# Substitutions in a minibinder against a DUF2948 domain-containing protein

Target, a DUF2948 domain-containing protein from Alphaproteobacteria: MKSNNVIKKKSNEENDYNFKRLKLKFLEKNDLKIFSSLCQDGIFSINEMIFDHNEKSFIATFSRFCWEFVDKGIKENKYFRVVSGIRVYNVKNIKYENLKNIDSSKFINLLSVDINKNNLILNFSSDITIKLLIGKIKIFLDDLDMPWPTGKKPFHK

Starting binder, 70 residues: HKTVEEIIEELEEKYGGILIQEFNLKLDNPEDDDDYLRIYIYEIPSEGKNVIVLYDPKTEDWFTITVPSN

Backbone model:
């Protein structure tokens, strides 16, 4: 009679996860907890940070660690990163602290985002801090490209 | 694949998670200004961790982020 093994044609594509580029806005204080968590361990460079004086906005591009893929059944600690952008609106003033703790060519990792009154505080590795004096909270996070795999551990934080 | 309801049940029953916050996070969607993710933040006291669940009710996709409680 026949014996067809075409019943199950297995794709070798790694499609166990639904991926959708993040496009988020953060408008209220509670939203900042999510912003901080999503951007945690993002890799930044000072050279990729811009203040737009006309729009009163702080803009940065960075390598975002894709936390959304960590638990999707990928063995061997296969992790992903994606190029993402943030834009913080309503920025009245920017203060950098401890910037001399790094060589100008080094990358820094975002550790957390806090808010104290109207100061949005970006805490980085090497004790570097960026403080944005803001009015109303208005922050956008956009993934700009396709994720790529990385073998690096997510680190210790 | 687990549903969001199943992962929430697991967080509560297996890990002793306590829901500490629940709210909507807006998506930046020009075609739907009310598009959102549903957010659940669970505290897992036995592990010193919080688990954030991000759920898209339109696609039923979800993922979690685990962070230290402080």
């Amino acid at each position: 009679m026949k014996s067809n093994n075409v019943i199950k044609k297995k794709s070798n594509e790694e499609n166990d996860y639904n991926f959708k580029r993040l496009k988020l806005k953060f408008l209220e204080k509670n939203d900042l907890k999510i912003f901080s968590s999503l951007c945690q361990d993002g890799i930044f460079s000072i050279n990729e940070m811009i203040f737009d004086h006309n729009e009163k906005s702080f803009i940065a591009t960075f390598s975002r660690f894709c936390w959304e893929f960590v638990d999707k059944g990928i063995k061997e600690n296969k992790y992903f990163r994606v190029v993402s952008g943030i834009r913080v609106y309503n920025v009245k003033n920017i203060k950098y602290e401890n910037l001399k703790n790094i060589d100008s060519s080094k990358f820094i990792n975002l550790l957390s985002v806090d808010i104290n009154k109207n100061n949005l505080i970006l805490n980085f590795s090497s004790d570097i801090t960026i403080k944005l004096l803001i009015g109303k909270i208005k922050i956008f996070l956009d993934d700009l490209d396709m994720p790529w795999p990385t073998g690096k551990k997510p680190f210790h934080k | 694949h687990k549903t969001v309801e199943e992962i929430i049940e697991e967080l509560e029953e297996k890990y002793g998670g306590i829901l500490i916050q629940e709210f909507n996070l807006k998506l930046d969607n020009p075609e739907d200004d009310d598009d959102y993710l549903r957010i659940y933040i669970y505290e897992i006291p036995s592990e010193g961790k919080n688990v954030i669940v991000l759920y898209d009710p339109k696609t039923e996709d979800w993922f979690t982020i685990t962070v230290p409680s402080n």

The site combined an exposed target strand, K23 to F26, with a helical surface bearing nonpolar I34, L38 and W67 among polar and charged neighbours. The binder covered it with four strands. Its first strand and the following loop paired with the target strand, its middle strands rested on target I34, and its fourth reached target L38, W67 and E68.

All structures and binding effects described here were computed, not measured. Each candidate was built on the working design, the best sequence up to that point, and compared with it. Substitutions always refer to the binder.

## L37Y + N50E

Introducing L37Y + N50E increased the binder's predicted affinity. In the second strand, binder L37 had only grazed target L24, whereas the larger tyrosine lay against both L22 and L24. In the third, binder N50 had lacked a steady partner, and glutamate formed a salt bridge with target K33. That lysine also gained contact with binder I41 and lost its hydrogen bond to binder Q21.

Either the added packing or the charge pairing could have helped. Both substitutions entered the working design.

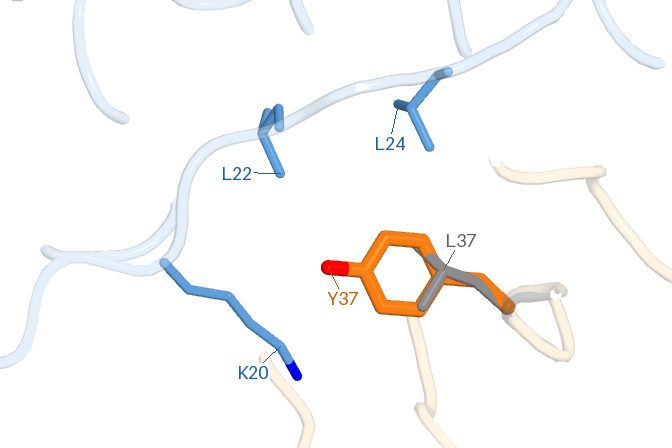
L37Y beside target K20, L22 and L24, with the old side chain in gray, the new one in orange and target residues in blue. Each close-up shows one of several predicted models, with close polar atoms joined by dashes; the description keeps to bonds found in a majority of the models.

## I7L + K26L + L27I

In silico, I7L + K26L + L27I raised affinity. Binder position 7, in the helix, made no steady target contact with either side chain. In the first strand, binder L26 kept the backbone hydrogen bond and packing with target K25. In the loop, binder I27 only brushed the target strand, where leucine had rested on L24.

Removing a positive charge beside target K25 might have helped, but the contacts offered no clear explanation. All three substitutions were carried forward.

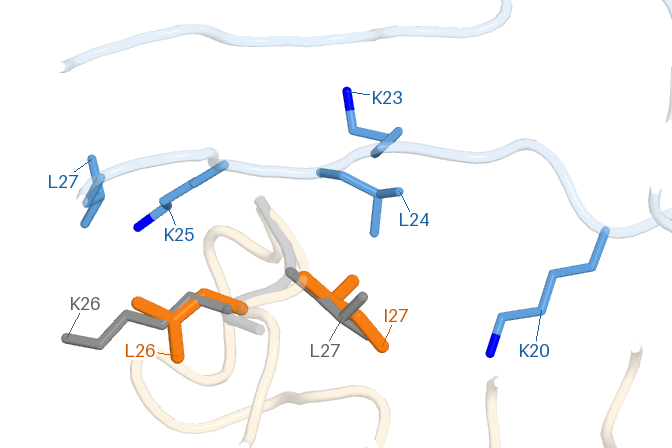
K26L + L27I with target K23, L24, K25 and L27.

## L25K + L26A + Y37H

With L25K + L26A + Y37H, the modelled complex seemed far more loosely bound, and the candidate was dropped. The binder could not be placed reliably, leaving only the old contacts to interpret. Its first-strand L25 had nestled among target L24, F26, D31 and I34. Burying a lysine in that largely nonpolar patch was probably costly, although the other substitutions could also have weakened packing on target K25 and L24.

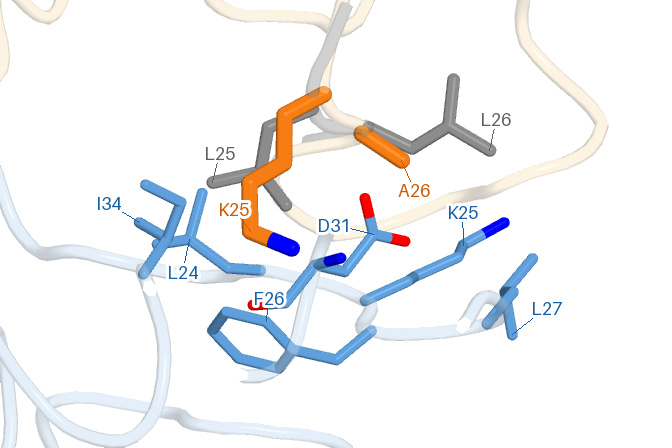
L25K + L26A laid onto the earlier design's pose, near target L24, K25, F26, D31 and I34.

## F23T + F63H

Against the working design, F23T + F63H was predicted to bind much more weakly. Binder F23, in the first strand, had covered target N30 and I34, and the small threonine held neither. In the fourth strand, histidine at 63 hydrogen-bonded to the backbone of target E68 and touched F69, but gave up phenylalanine's contacts with target L22 and L38. Binder I52 also left target I34. One new polar bond apparently could not repay the lost nonpolar packing, and neither substitution was kept.

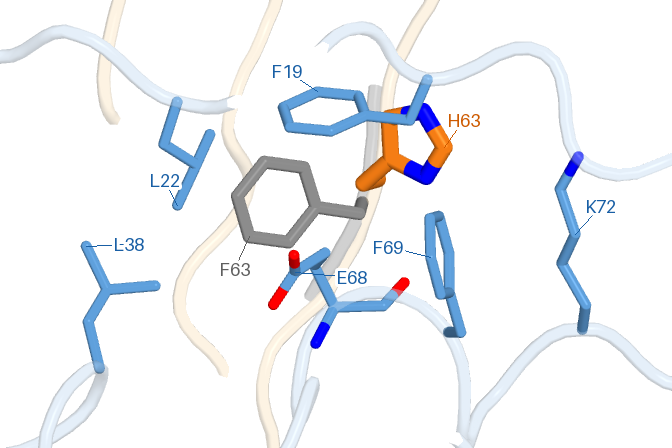
F63H among target L22, L38, E68 and F69.

## L26K + D32N + D33P

Once L26K + D32N + D33P was in the sequence, computed affinity was essentially unchanged. Binder K26 preserved the backbone bond to target K25 and added contact with target L27. Binder loop positions 32 and 33 had no steady partners before or after.

The tolerated return of lysine argued against a strong charge penalty at binder position 26, unless the loop substitutions masked one. The working design stayed as it was.

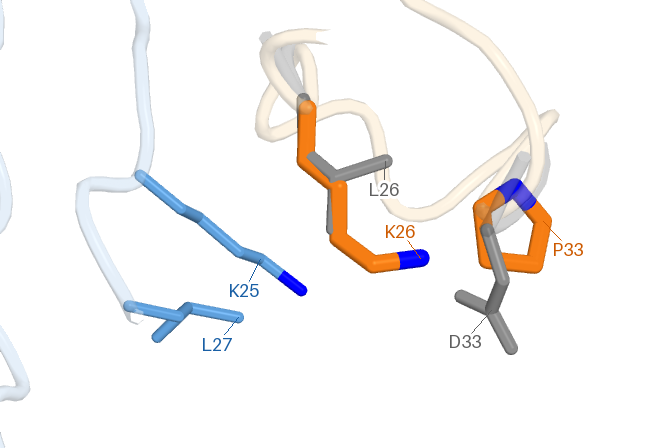
L26K + D33P, shown with target K25 and L27.

## Y37L + F63Y + V67K

Introducing Y37L + F63Y + V67K increased predicted affinity. Binder position 37 returned to leucine and still contacted target L24, suggesting that the ring was dispensable. Tyrosine at 63 exchanged packing on target L22, L38 and E68 for packing on K20 and F69, and hydrogen-bonded to the backbone of target N18. Farther along the fourth strand, binder V67 had scarcely reached the target. Lysine there hydrogen-bonded to target Q40 and the S37 backbone while lying against W67.

Both longer side chains could combine packing with hydrogen bond donation, a plausible source of the gain, though neither was tested alone. All three substitutions were adopted.

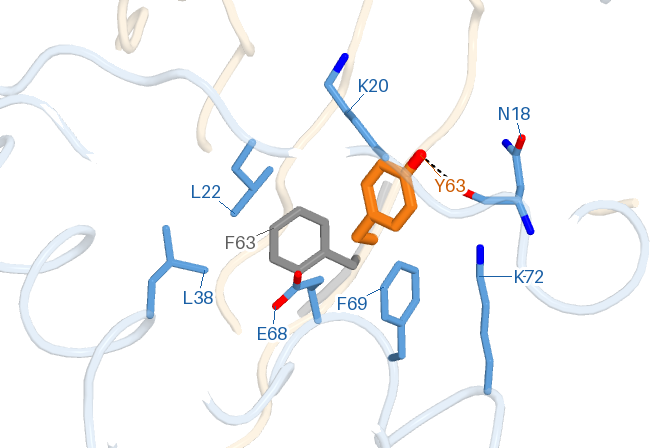
F63Y with target N18, K20, L22, L38, E68 and F69.

## D28L + I39A + I41D

In silico, D28L + I39A + I41D sharply lowered affinity. The binder shifted on the target. Its loop residue D28 had made a backbone bond to target K23 and touched K25 and F140, whereas leucine made no steady contact. In the second strand, binder A39 still met target I34, and binder D41 formed a salt bridge with target K33.

Binder Y63 and K67 also lost their bonds to the target backbone, suggesting a disturbance across the sheet that the new charge pair could not offset. The candidate was discarded.

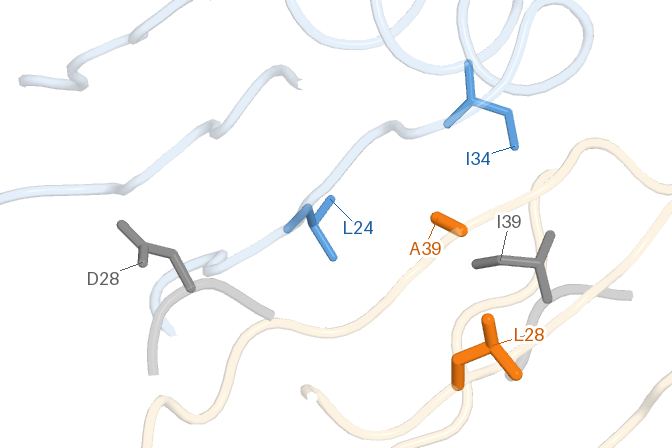
D28L + I39A near target L24 and I34, with the old binder laid onto the new pose.

## L25M + L54F + I65L

With L25M + L54F + I65L, the complex was predicted to be much more loosely bound. Binder M25 retained leucine's partners, and F54, in the third strand, reached target I34 and L38 where leucine had hardly made contact. In the fourth strand, binder L65 kept target L38 and W67 but traded E68 for S37.

These local contacts did not explain the drop. However, binder D61 and Y63 both lost hydrogen bonds to target N18, so altered side-chain shapes may have unsettled the fourth strand. Nothing was carried forward.

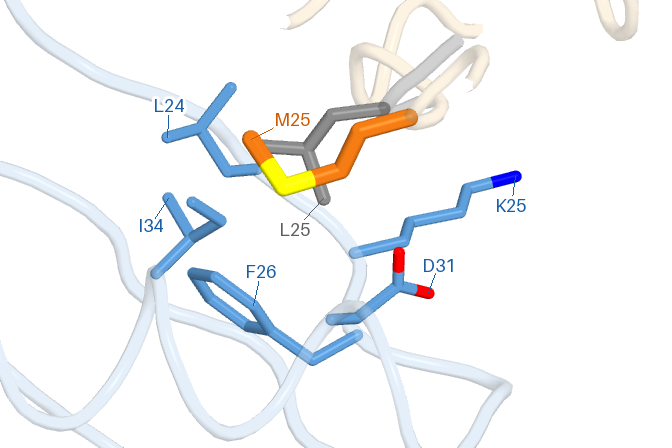
L25M among target L24, F26, D31 and I34.

## I65S + K67Q

Compared with the working design, I65S + K67Q was computed to bind far more weakly. Binder I65 had packed against target L38, W67 and E68, while serine offered only a hydrogen bond to target S37. Binder Q67 bonded to target S37 and Q40 but no longer lay against target W67. Both positions thus left the tryptophan, and hydrogen bonds seemed a poor replacement for covering it. The pair was rejected.

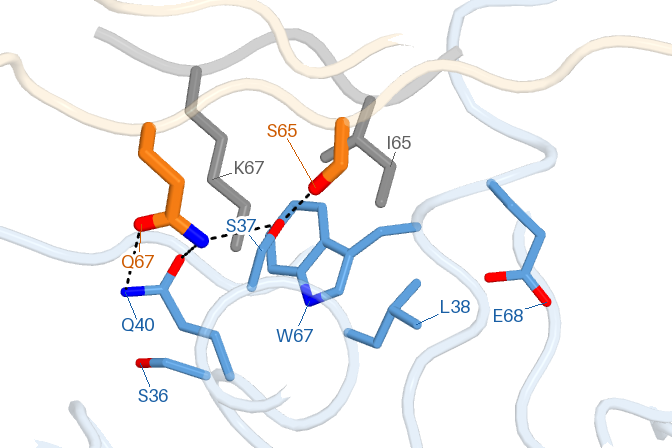
I65S + K67Q facing target S37, L38, Q40, W67 and E68.

## I65F + K67M

Once I65F + K67M was in place, expected affinity was much lower. Binder F65 kept isoleucine's partners and added target S37. Binder M67 also touched S37, but lost lysine's hydrogen bonds and its contact with target W67. The bond between binder T66 and target D71 disappeared too. The ring may have been too bulky, or the missing polar contacts may have mattered more. Neither substitution was retained.

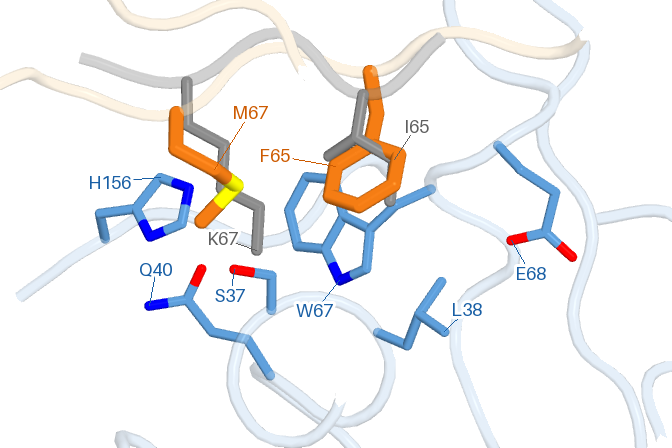
I65F + K67M beside target S37, L38, Q40 and W67.

## L25F + L26W + K58N

Introducing L25F + L26W + K58N greatly decreased predicted affinity, and the candidate was set aside. No dependable binding arrangement emerged. Binder K58, in a loop, had made no steady target contact, so suspicion fell on the adjacent aromatics in the pairing strand. Phenylalanine, though nonpolar, may not have fitted the space leucine occupied between target F26 and I34.

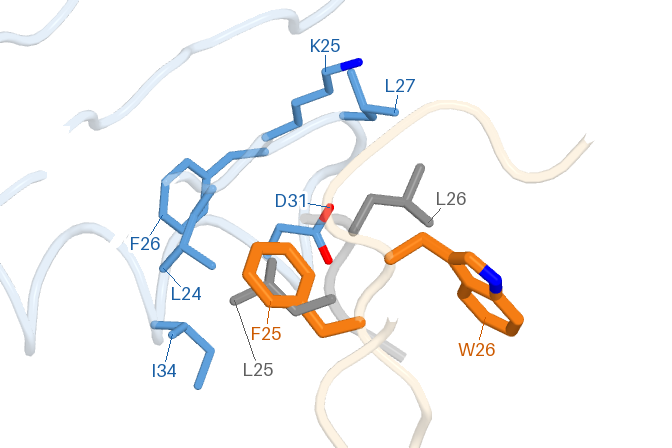
L25F + L26W with target L24, K25, F26 and I34.

## L26R + I39R

In silico, L26R + I39R lowered affinity by a wide margin. Binder R26 kept the backbone bond to target K25 and touched L27, much as lysine had. Binder R39 still contacted target I34, adding a salt bridge to target D31 and a bond to the N30 backbone. Meanwhile, binder F23 and L25 both lost target I34. Accommodating the long, charged side chain at 39 probably disrupted this nonpolar cluster. The working design was unchanged.

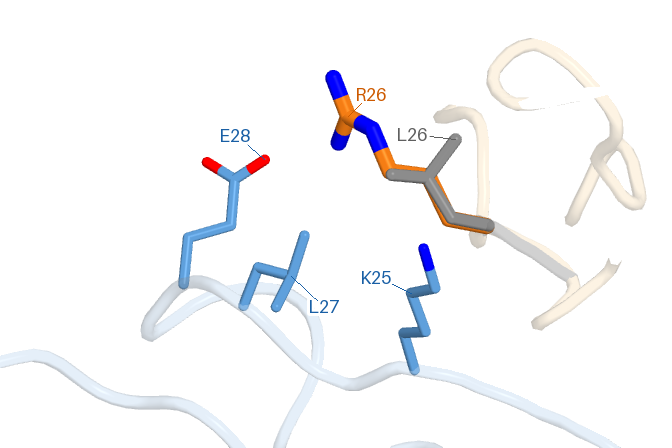
L26R near target K25, L27 and E28.

## L26M + D56Y + K67E

With L26M + D56Y + K67E, the modelled complex seemed about as tightly bound. Binder M26 maintained the pairing with target K25. In the third strand, binder Y56 replaced a salt bridge to target K20 with packing, while binder D61 took over the charge pairing. Binder E67 lost target Q40 and W67 but formed a salt bridge with K33 and a hydrogen bond with S37.

The target's lysines apparently offered alternative partners that balanced the losses. The substitutions were not adopted.

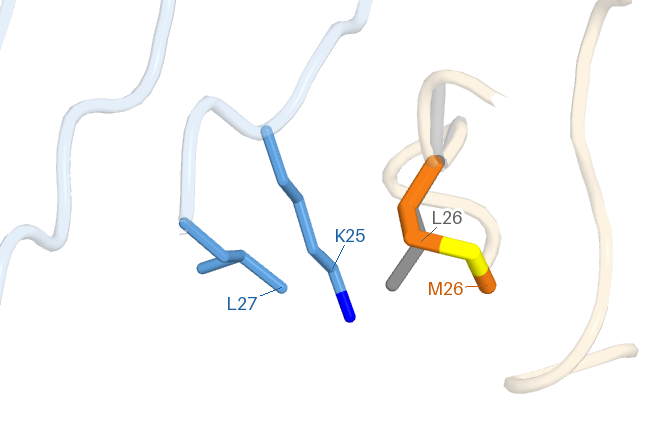
L26M beside target K25 and L27.

## L25H + K58M + T66H

Relative to the working design, L25H + K58M + T66H gave far weaker predicted binding and was dropped. The binder's placement was too uncertain to assign contacts. A polar ring at binder position 25 plausibly suited the patch around target F26 poorly. Replacing binder T66 also removed a residue that had hydrogen-bonded to target D71, while binder K58 had no steady contact to lose.

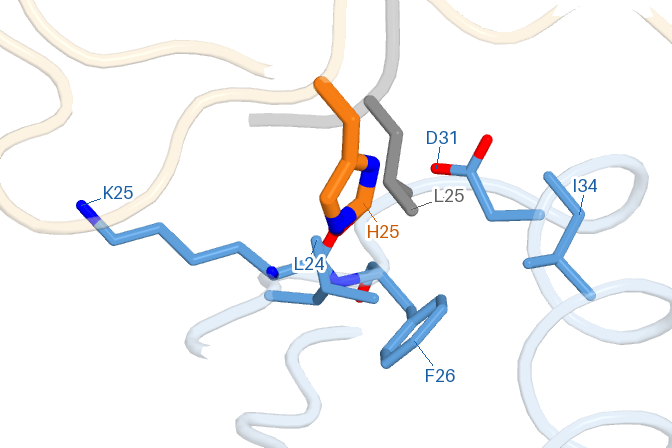
L25H with target L24, F26, D31 and I34.

## L26V + I27L + Y63F

Once L26V + I27L + Y63F was in the sequence, computed affinity was far lower. Binder V26 kept its backbone bond to target K25 but lost the packing, and binder position 27 remained marginal. Lacking the hydroxyl, binder F63 lost the bond to target N18 and left K20, settling against E68 and F69. Binder D61 also released target N18, and binder L37 left target L24.

This fitted a role for tyrosine in securing the target loop, although poorer packing along the paired strands could have contributed. None of the three was kept.

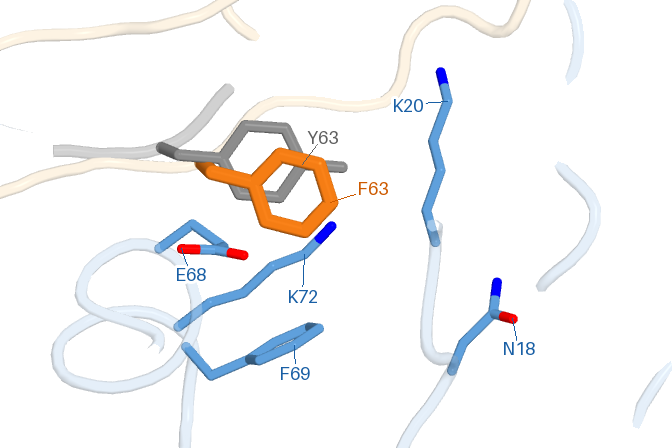
Y63F among target N18, K20, E68 and F69.

## F23V + L25R + K67I

Introducing F23V + L25R + K67I severely decreased predicted affinity, and the candidate was discarded. It yielded no trustworthy model of the complex. Judging from the old contacts, valine offered less cover for target I34, arginine brought charge into the mostly nonpolar patch beside it, and isoleucine could not reproduce lysine's hydrogen bonds to target S37 and Q40.

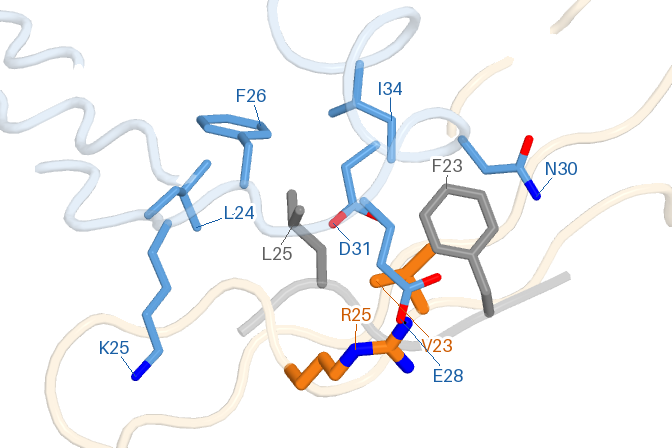
F23V + L25R with target L24, F26, N30, D31 and I34.

## D28M + I52S + T64L

In silico, D28M + I52S + T64L lowered affinity. Binder M28 preserved aspartate's contacts, including the backbone bond to target K23, and added target D142. In the third strand, binder S52 barely reached target I34, which also lost binder F23. In the fourth, binder L64 touched target D71 without threonine's hydrogen bond, and binder Y63 lost its bond to target N18. These losses seemed likelier causes than the methionine. The candidate was not retained.

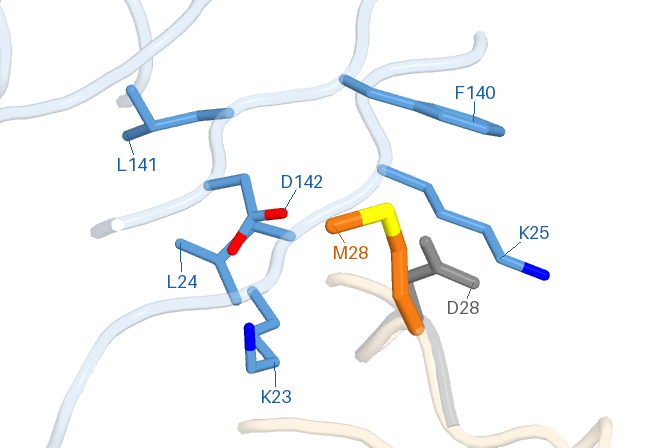
D28M near target K23, K25, F140 and D142.

## E50Q + E60D + Y63L

With E50Q + E60D + Y63L, the predicted complex seemed more loosely bound. Binder Q50 made a hydrogen bond to target K33 in place of the salt bridge, and binder position 60 still had no steady partner. Binder L63 lay against target E68, F69 and K72 but left N18 and K20, which also lost their bonds to binder D61 and D56, respectively. Weaker charge pairing and release of the target loop could each have contributed. The working design stood.

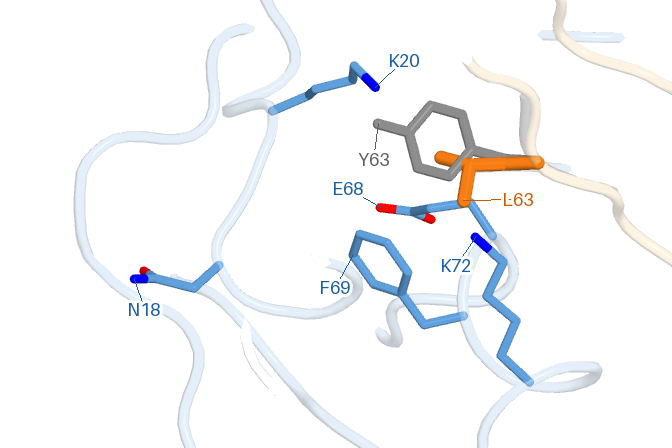
Y63L with target N18, K20, E68, F69 and K72.

## The final design

The best design overall arose from Y37L + F63Y + V67K. It differed from the start by I7L + K26L + L27I + N50E + F63Y + V67K and was predicted to bind far better, with a confidently modelled interface.

Final sequence: HKTVEELIEELEEKYGGILIQEFNLLIDNPEDDDDYLRIYIYEIPSEGKEVIVLYDPKTEDWYTITKPSN

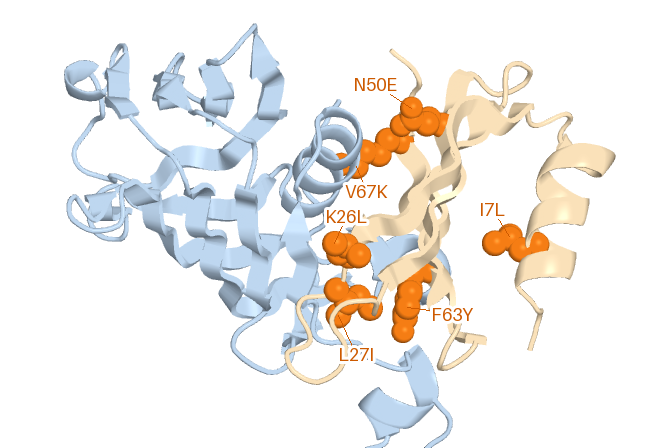
The final complex, with the target in pale blue, the binder in pale orange and side chains that differ from the start as orange spheres.

## What this target wants from a binder

Because substitutions always came in groups, preferences at single positions remained inferences. The predictions favored a closely fitted nonpolar centre: binder L25 against target L24, F26 and I34, binder F23, I39 and I52 around target I34, and binder I65 on target L38 and W67. Every candidate that altered one of these ranked lower, even when the replacement was nonpolar.

Beside that centre, they favored backbone pairing from binder positions 26 and 28 to target K25 and K23. Leucine, lysine and methionine all appeared acceptable at binder position 26, while no candidate replacing binder D28 improved the design.

At the rim, the predictions favored side chains that reached polar partners: binder E50 for target K33, binder D56, D61 and Y63 for the target loop at N18 and K20, and binder T64 and T66 for target D71. Binder position 67 suited a long, hydrogen-bonding side chain near target S37, with lysine retained and glutamate tolerated in one combination.

The models argued against charged or aromatic residues at binder position 25, against shrinking or enlarging the central side chains, and against gaining a hydrogen bond or salt bridge at the expense of packing on target I34, L38 or W67.